Engineer: The site on this predicted ArsR-family transcription repressor from Mesomycoplasma mixes greasy leucines and isoleucines with charged lysines. How does a minibinder cover the one kind while accommodating the other?

The target sequence: MANQKNILKILKILSSKIKLDLIAHLFYCSCNECNVNDLTKIFKISQPNISNNLIWLRRNKVIKYKILKKERFYYLDEKFKEKYGNLISLLIKENQKYFEKLLCTCKNV

The starting binder: PMSEEELLELAAQLIMKGQHQGPDEDDPNDPYVRIFRRLMRLLDSVDVDDDDDDEDDDDKLDIFQDIMEQYIRLLNQ

Predicted structure:
């Protein structure tokens, strides 16, 4: 029964369009390193809105960041990715037309 | 009988379907629209923070199970 509480929490996260878009981008990102400027350009949403959602996702252990040259680069929390990665992959695969515009623009590919 | 993982996947797909189709174009008496809107209202009430102290979490899980039973019945028609 305690496991079922996690169901509602993950579903609430996925029910937020911007949070799901951020998770999907970071999941599919080949470099696994995206800063706020990159995300703002991709989603065409104001920087405060992106930042507020990133703060929320970090507090809820969905994402982490590392600091390189005084910039924050975000990536999926490994435990979150391990537990929910198959689900996220399924959602992206089933909705390819929607998510293809959210492709990561990292140049490491 | 559905596993917890299968139930999660089904609910997530329901959410994606509703968000992509724009539910205002559908008949509000459509069972799918009603089930989707009920799920979204439930999820809006969910607090991800740990200590808001509600015993309502068990009630919310009961509501979720009822919603998903309705959805499964709809899919089996």

Analyst: Its first helix lies along the hydrophobic surface, while its other helices and an acidic loop approach the lysines. All structures and binding outcomes here are computed, not measured. Each candidate is compared with the parent sequence, the best design so far. Mutations are always in the binder, and I flag target residues as such.

Engineer: What about A12E, I15N, M40Q and L61Y? A12 touches target L91, I15 target L11 and S15, M40 target S15, and L61 target Q4, K5 and L8.

Analyst: This candidate is predicted to bind far worse. N15 loses target L11, Q40 has no stable contact, and Y61 meets target Q4 and I7. E12 puts a charge against target L14 and L91. Polar groups on this greasy surface are probably costly, though no mutation is isolated.

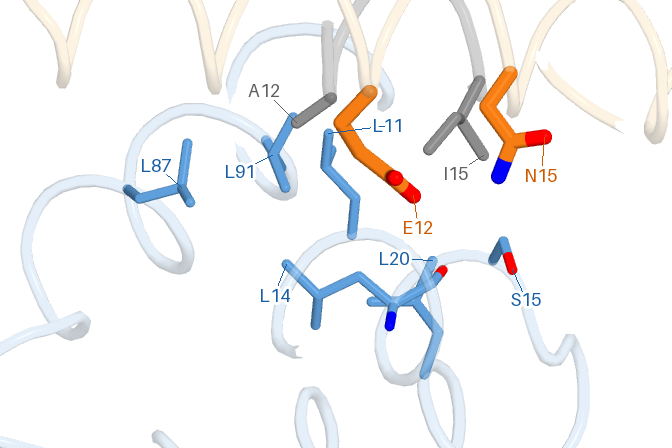
A12E and I15N near target L11, S15 and L91, with old side chains gray, new ones orange and target residues blue. Only one of the repeated predictions is pictured each time, with dashes for its possible hydrogen bonds; the text goes by what most predictions agree on, which may be fewer bonds.

Engineer: And M16V with L61F? M16 rests against target L20, N95 and F99, and L61 against target Q4, K5 and L8.

Analyst: The pair is predicted to improve binding and enters the parent sequence. V16 sits on target L91, and F61 covers target Q4, I7 and L8. Binder D57 gains a salt bridge to target K5. Both replacements stay hydrophobic and may simply fit better.

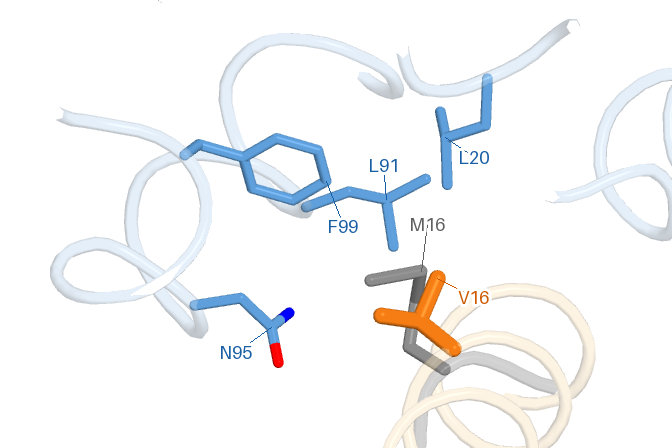
M16V with target L20, L91, N95 and F99.

Engineer: Next are E9I and F64L. E9 lies on target L87 and L90, and F64 on target I7, L8 and L11.

Analyst: Predicted binding stays level, so neither is kept. I9 only grazes its leucines, and L64 retains just target L11. Extra packing by binder A12 and V16 may compensate.

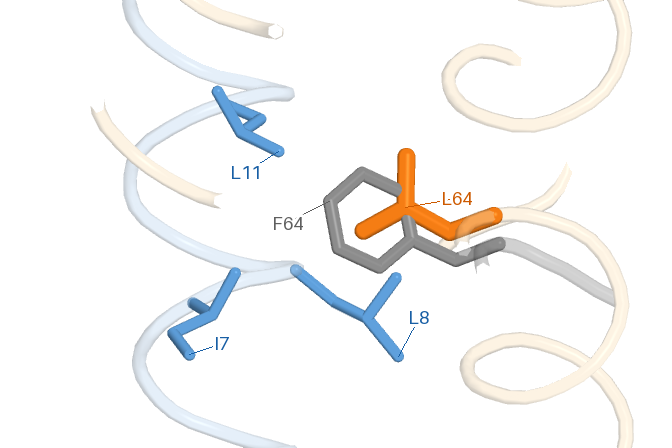
F64L beside target I7, L8 and L11.

Engineer: What of Q13R and D49Y? Q13 hydrogen-bonds to target E94, and D49 brushes target N60.

Analyst: They are expected neither to help nor to hurt. R13 forms a salt bridge with target E94, and Y49 reaches target W56 and R59. Such contacts may only repay the cost of displacing water.

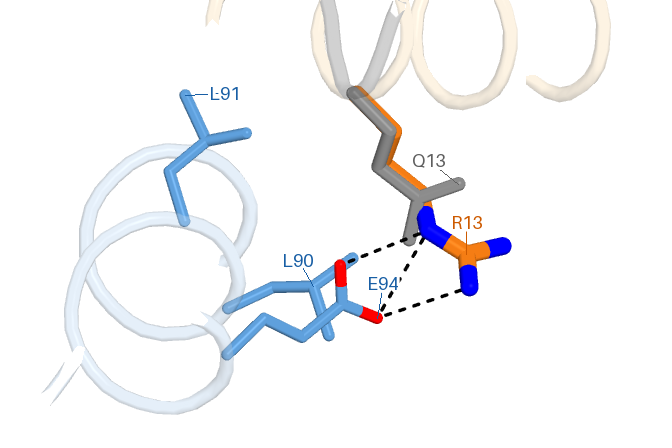
Q13R near target L90, L91 and E94.

Engineer: And Q19F with V48I? Q19 hydrogen-bonds to the backbone of target L14 and S15, while V48 contacts target K12, W56 and N60.

Analyst: The candidate is predicted to bind about equally well. F19 spreads over target S15, S16, K17 and L20, and I48 adds target K9. Packing perhaps offsets the lost hydrogen bonds.

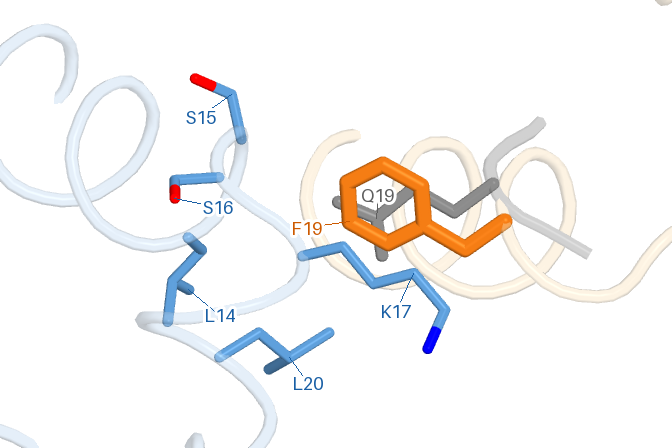
Q19F alongside target S15, K17 and L20.

Engineer: How about L8M and V48L? L8 nestles among target I7, I10, L11 and L87, and V48 against target K12, W56 and N60.

Analyst: Predicted binding is essentially unchanged. M8 gives up target L11, and L48 trades target N60 for K9. Both positions seem to accept similar hydrophobic shapes.

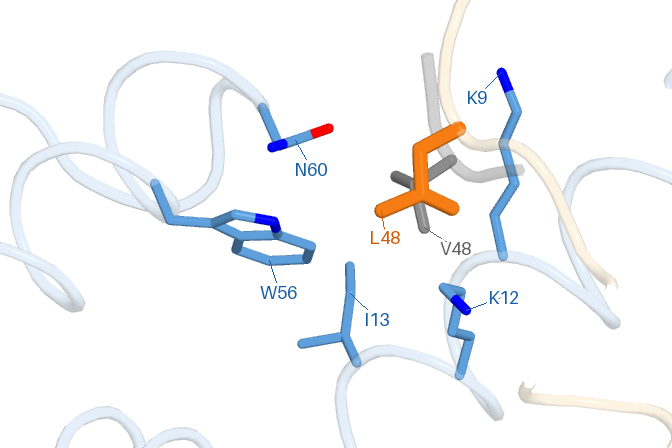
V48L among target K9, K12, W56 and N60.

Engineer: Then Q13F and L43I? Q13 bonds to target E94. L43 touches target L11 and K12, with a backbone hydrogen bond to that lysine.

Analyst: These are expected to hurt. F13 and I43 still contact those residues, but both hydrogen bonds vanish, and binder M40 leaves target S15. Isoleucine branches close to the backbone and may disturb the second helix, though F13 could also be responsible.

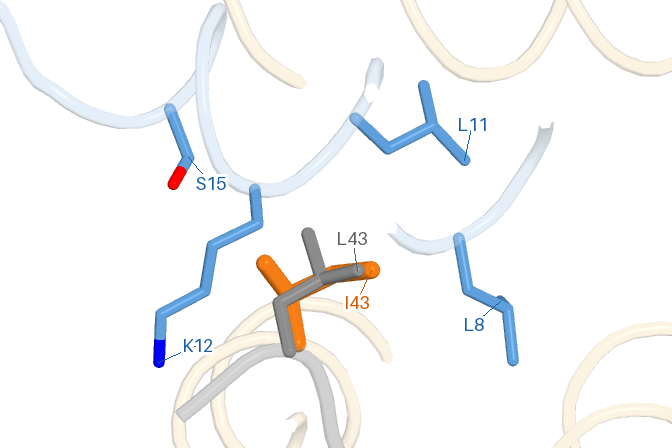
L43I next to target L11 and K12.

Engineer: What if E9I comes with D50A? E9 meets target L87 and L90, and D50 skims target K9.

Analyst: No real change in binding is predicted. Both replacements make only faint contact, so removing these charges apparently matters little.

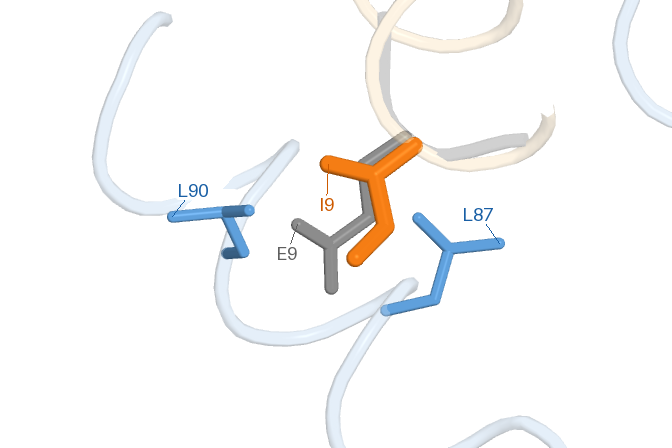
E9I facing target L87 and L90.

Engineer: Consider E4N, L8F, I15A and D50F. E4 bonds to target Q4, L8 fills the patch around target I10, I15 covers target L11 and S15, and D50 skims target K9.

Analyst: The set is predicted to impair binding severely. F8 adds target Y84 and F50 finds target N6, K9 and N60, but N4 and A15 scarcely reach the target. Binder D57 also loses its salt bridge. Shrinking I15 may leave a hollow that contacts elsewhere cannot make up for.

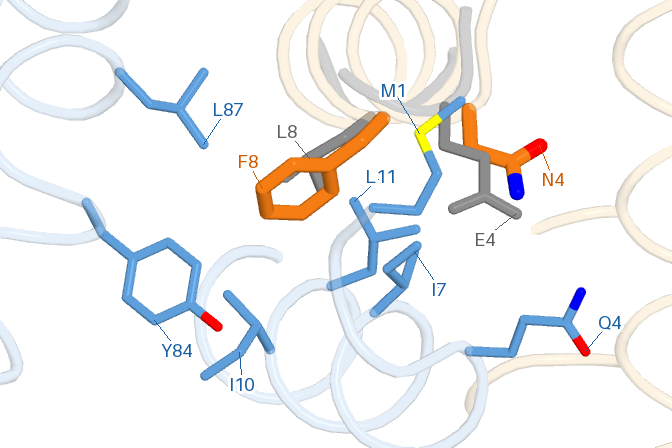
L8F and E4N near target Q4, I7, I10 and Y84.

Engineer: And Q19I, H20A, D49E and D58A? Q19 bonds to the target backbone, H20 touches target Y98, D49 brushes target N60, and D58 has no lasting partner.

Analyst: This candidate is predicted to bind better and becomes the parent sequence. I19 lies against target S15, K17 and L20, A20 keeps target Y98, and A58 stays uninvolved. The longer E49 hydrogen-bonds to target W56 and pairs with target R59. Hydrophobic cover and charge pairing may both contribute.

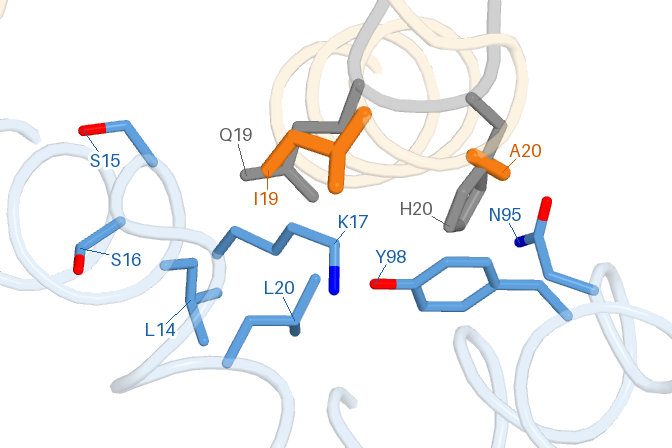
Q19I and H20A with target S15, K17, L20 and Y98.

Engineer: What about I19M, V46R, D53F and F61R? I19 has those same partners, V46 contacts target L8 and K12, D53 pairs with target K5, and F61 covers target Q4, I7 and L8.

Analyst: Together they are expected to hurt. M19 keeps its contacts, but R46 disengages, R61 only grazes target L8, and F53 trades the salt bridge for contact with target K9. Arginines probably suit neither the hydrophobic surface nor the nearby lysines.

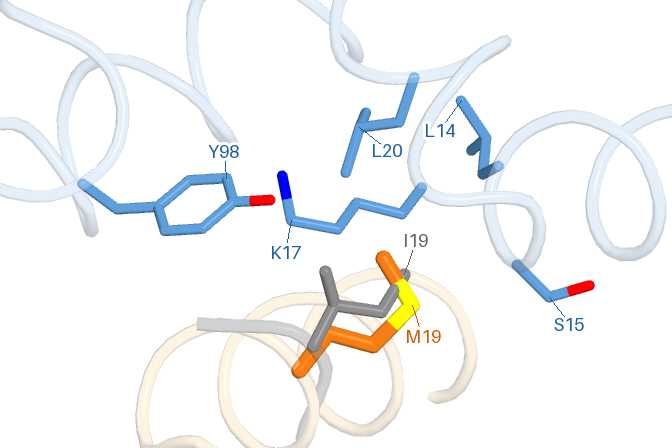
I19M beside target S15, K17 and L20.

Engineer: And E9R with D57E? E9 rests on target L87 and L90, and D57 pairs with target K5.

Analyst: Binding is predicted to hold steady. R9 keeps both leucines, suggesting that the sign of this charge matters little. E57 loses the salt bridge, perhaps offset by binder Q13 bonding to target E94.

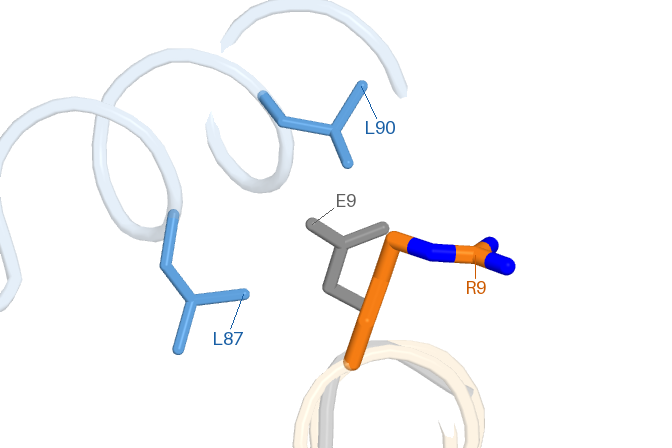
E9R against target L87 and L90.

Engineer: How do A11I and I15W fare? Both original residues touch target L11, and I15 also meets target S15.

Analyst: They are predicted to bind much worse. I11 keeps target L11, and W15 reaches target L14 and L91, yet binder E4 and L8 lose target I7. The added bulk probably displaces the first helix.

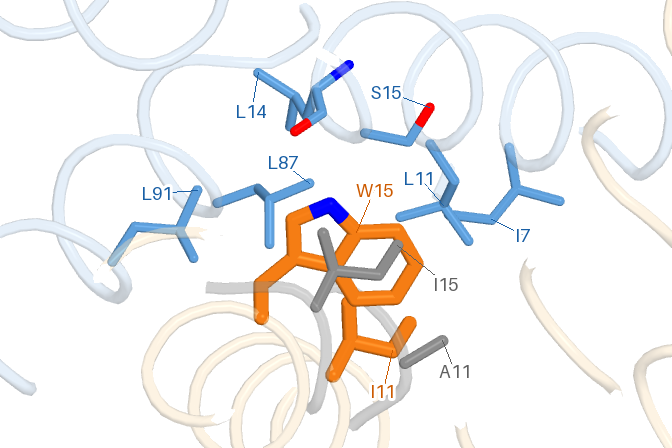
I15W and A11I around target L11, L14 and L91.

Engineer: And A11I with Q13M, M40T and D50W? A11 touches target L11, Q13 target L91, and M40 target S15. D50 makes a backbone bond to target K5.

Analyst: A large loss of binding is predicted. M13 adds target L90 and E94, but T40 detaches and W50 loses the hydrogen bond. I11 stays on target L11 while binder L8 again leaves target I7, which suggests crowding without proving it.

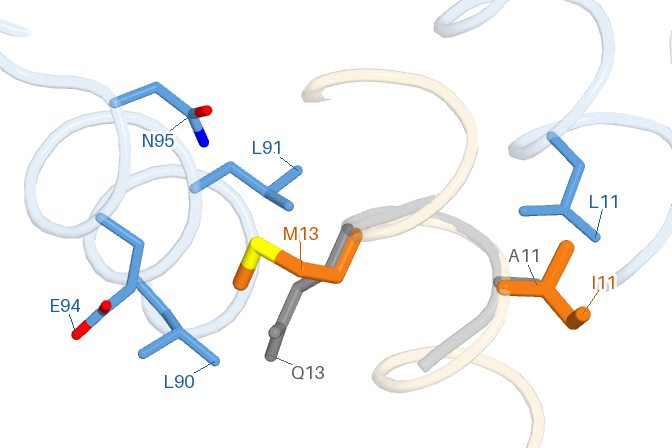
Q13M and A11I near target L11, L90, L91 and E94.

Engineer: What of K17I and D51S? K17 brushes target E94 and N95, and D51 pairs with target K9.

Analyst: These are expected to make little difference. I17 remains peripheral, S51 makes a backbone bond to target K5, and binder D54 replaces D53 as that lysine's charge partner. The loop seems able to rearrange.

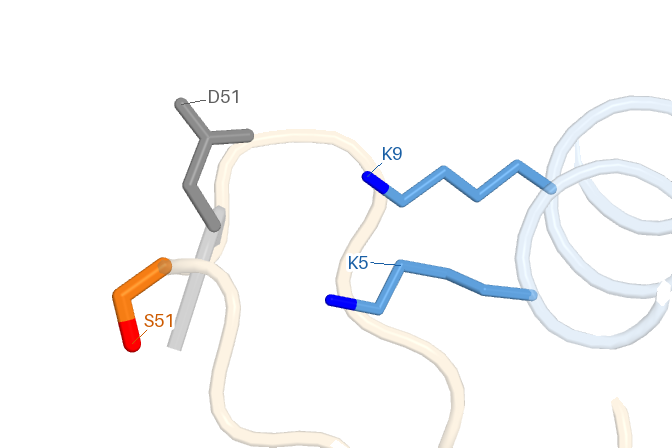
D51S with target K5 and K9.

Engineer: And L8E with E49D? L8 contacts target I7, I10, L11 and L87, while E49 holds target W56 and R59.

Analyst: The candidate is predicted to bind about as well as the parent sequence. E8 retains only the isoleucines, and D49 loses both partners. The contacts don't explain this tolerance, which cautions against crediting E49 for the earlier gain.

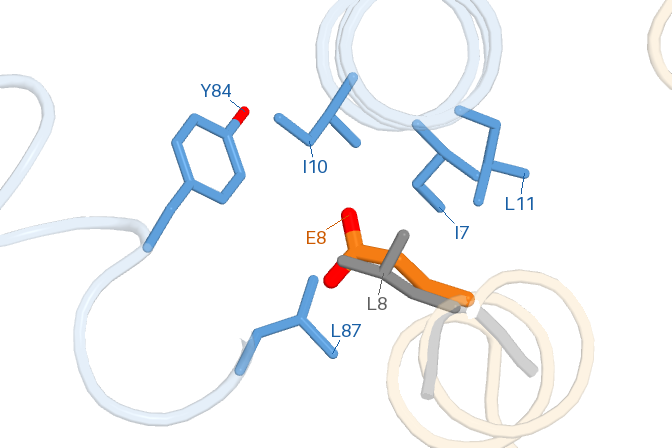
L8E among target I7, I10, L11 and L87.

Engineer: Which design comes out best?

Analyst: The one carrying M16V, Q19I, H20A, D49E, D58A and L61F. It is predicted to bind far better than the start, with a confidently modelled interface.

Its sequence: PMSEEELLELAAQLIVKGIAQGPDEDDPNDPYVRIFRRLMRLLDSVDVEDDDDDEDDADKFDIFQDIMEQYIRLLNQ

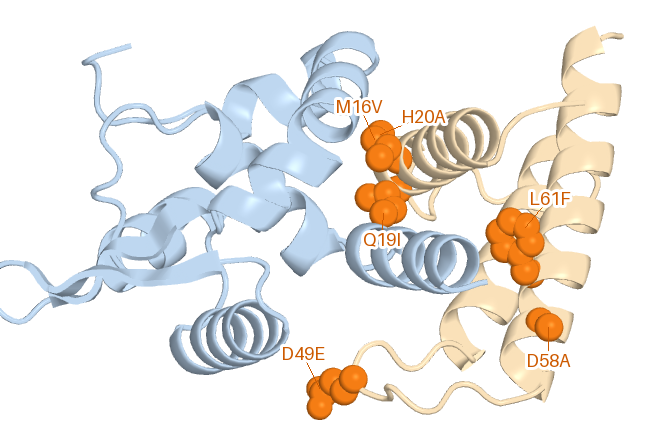
The final complex, with the target pale blue, the binder pale orange and side chains that differ from the start as orange spheres.

Engineer: So what does this target want?

Analyst: The predictions favor a closely fitted hydrophobic face, although combined mutations leave individual roles uncertain. On the binder, that means small A11 and A12 against target L11 and L91, medium-sized I15 over target L11, and branched V16 and I19 near target L20. M40, L43, V46 and aromatic F61 extend the cover, while loop acids and backbone groups meet target K5, K9 and K12.

Binder positions 8, 9 and 48 appear tolerant, and no single salt bridge looks essential. The predictions argue against bulk at 11, markedly smaller, larger or polar residues at 15, polar replacements at 40, and arginines at 46 and 61.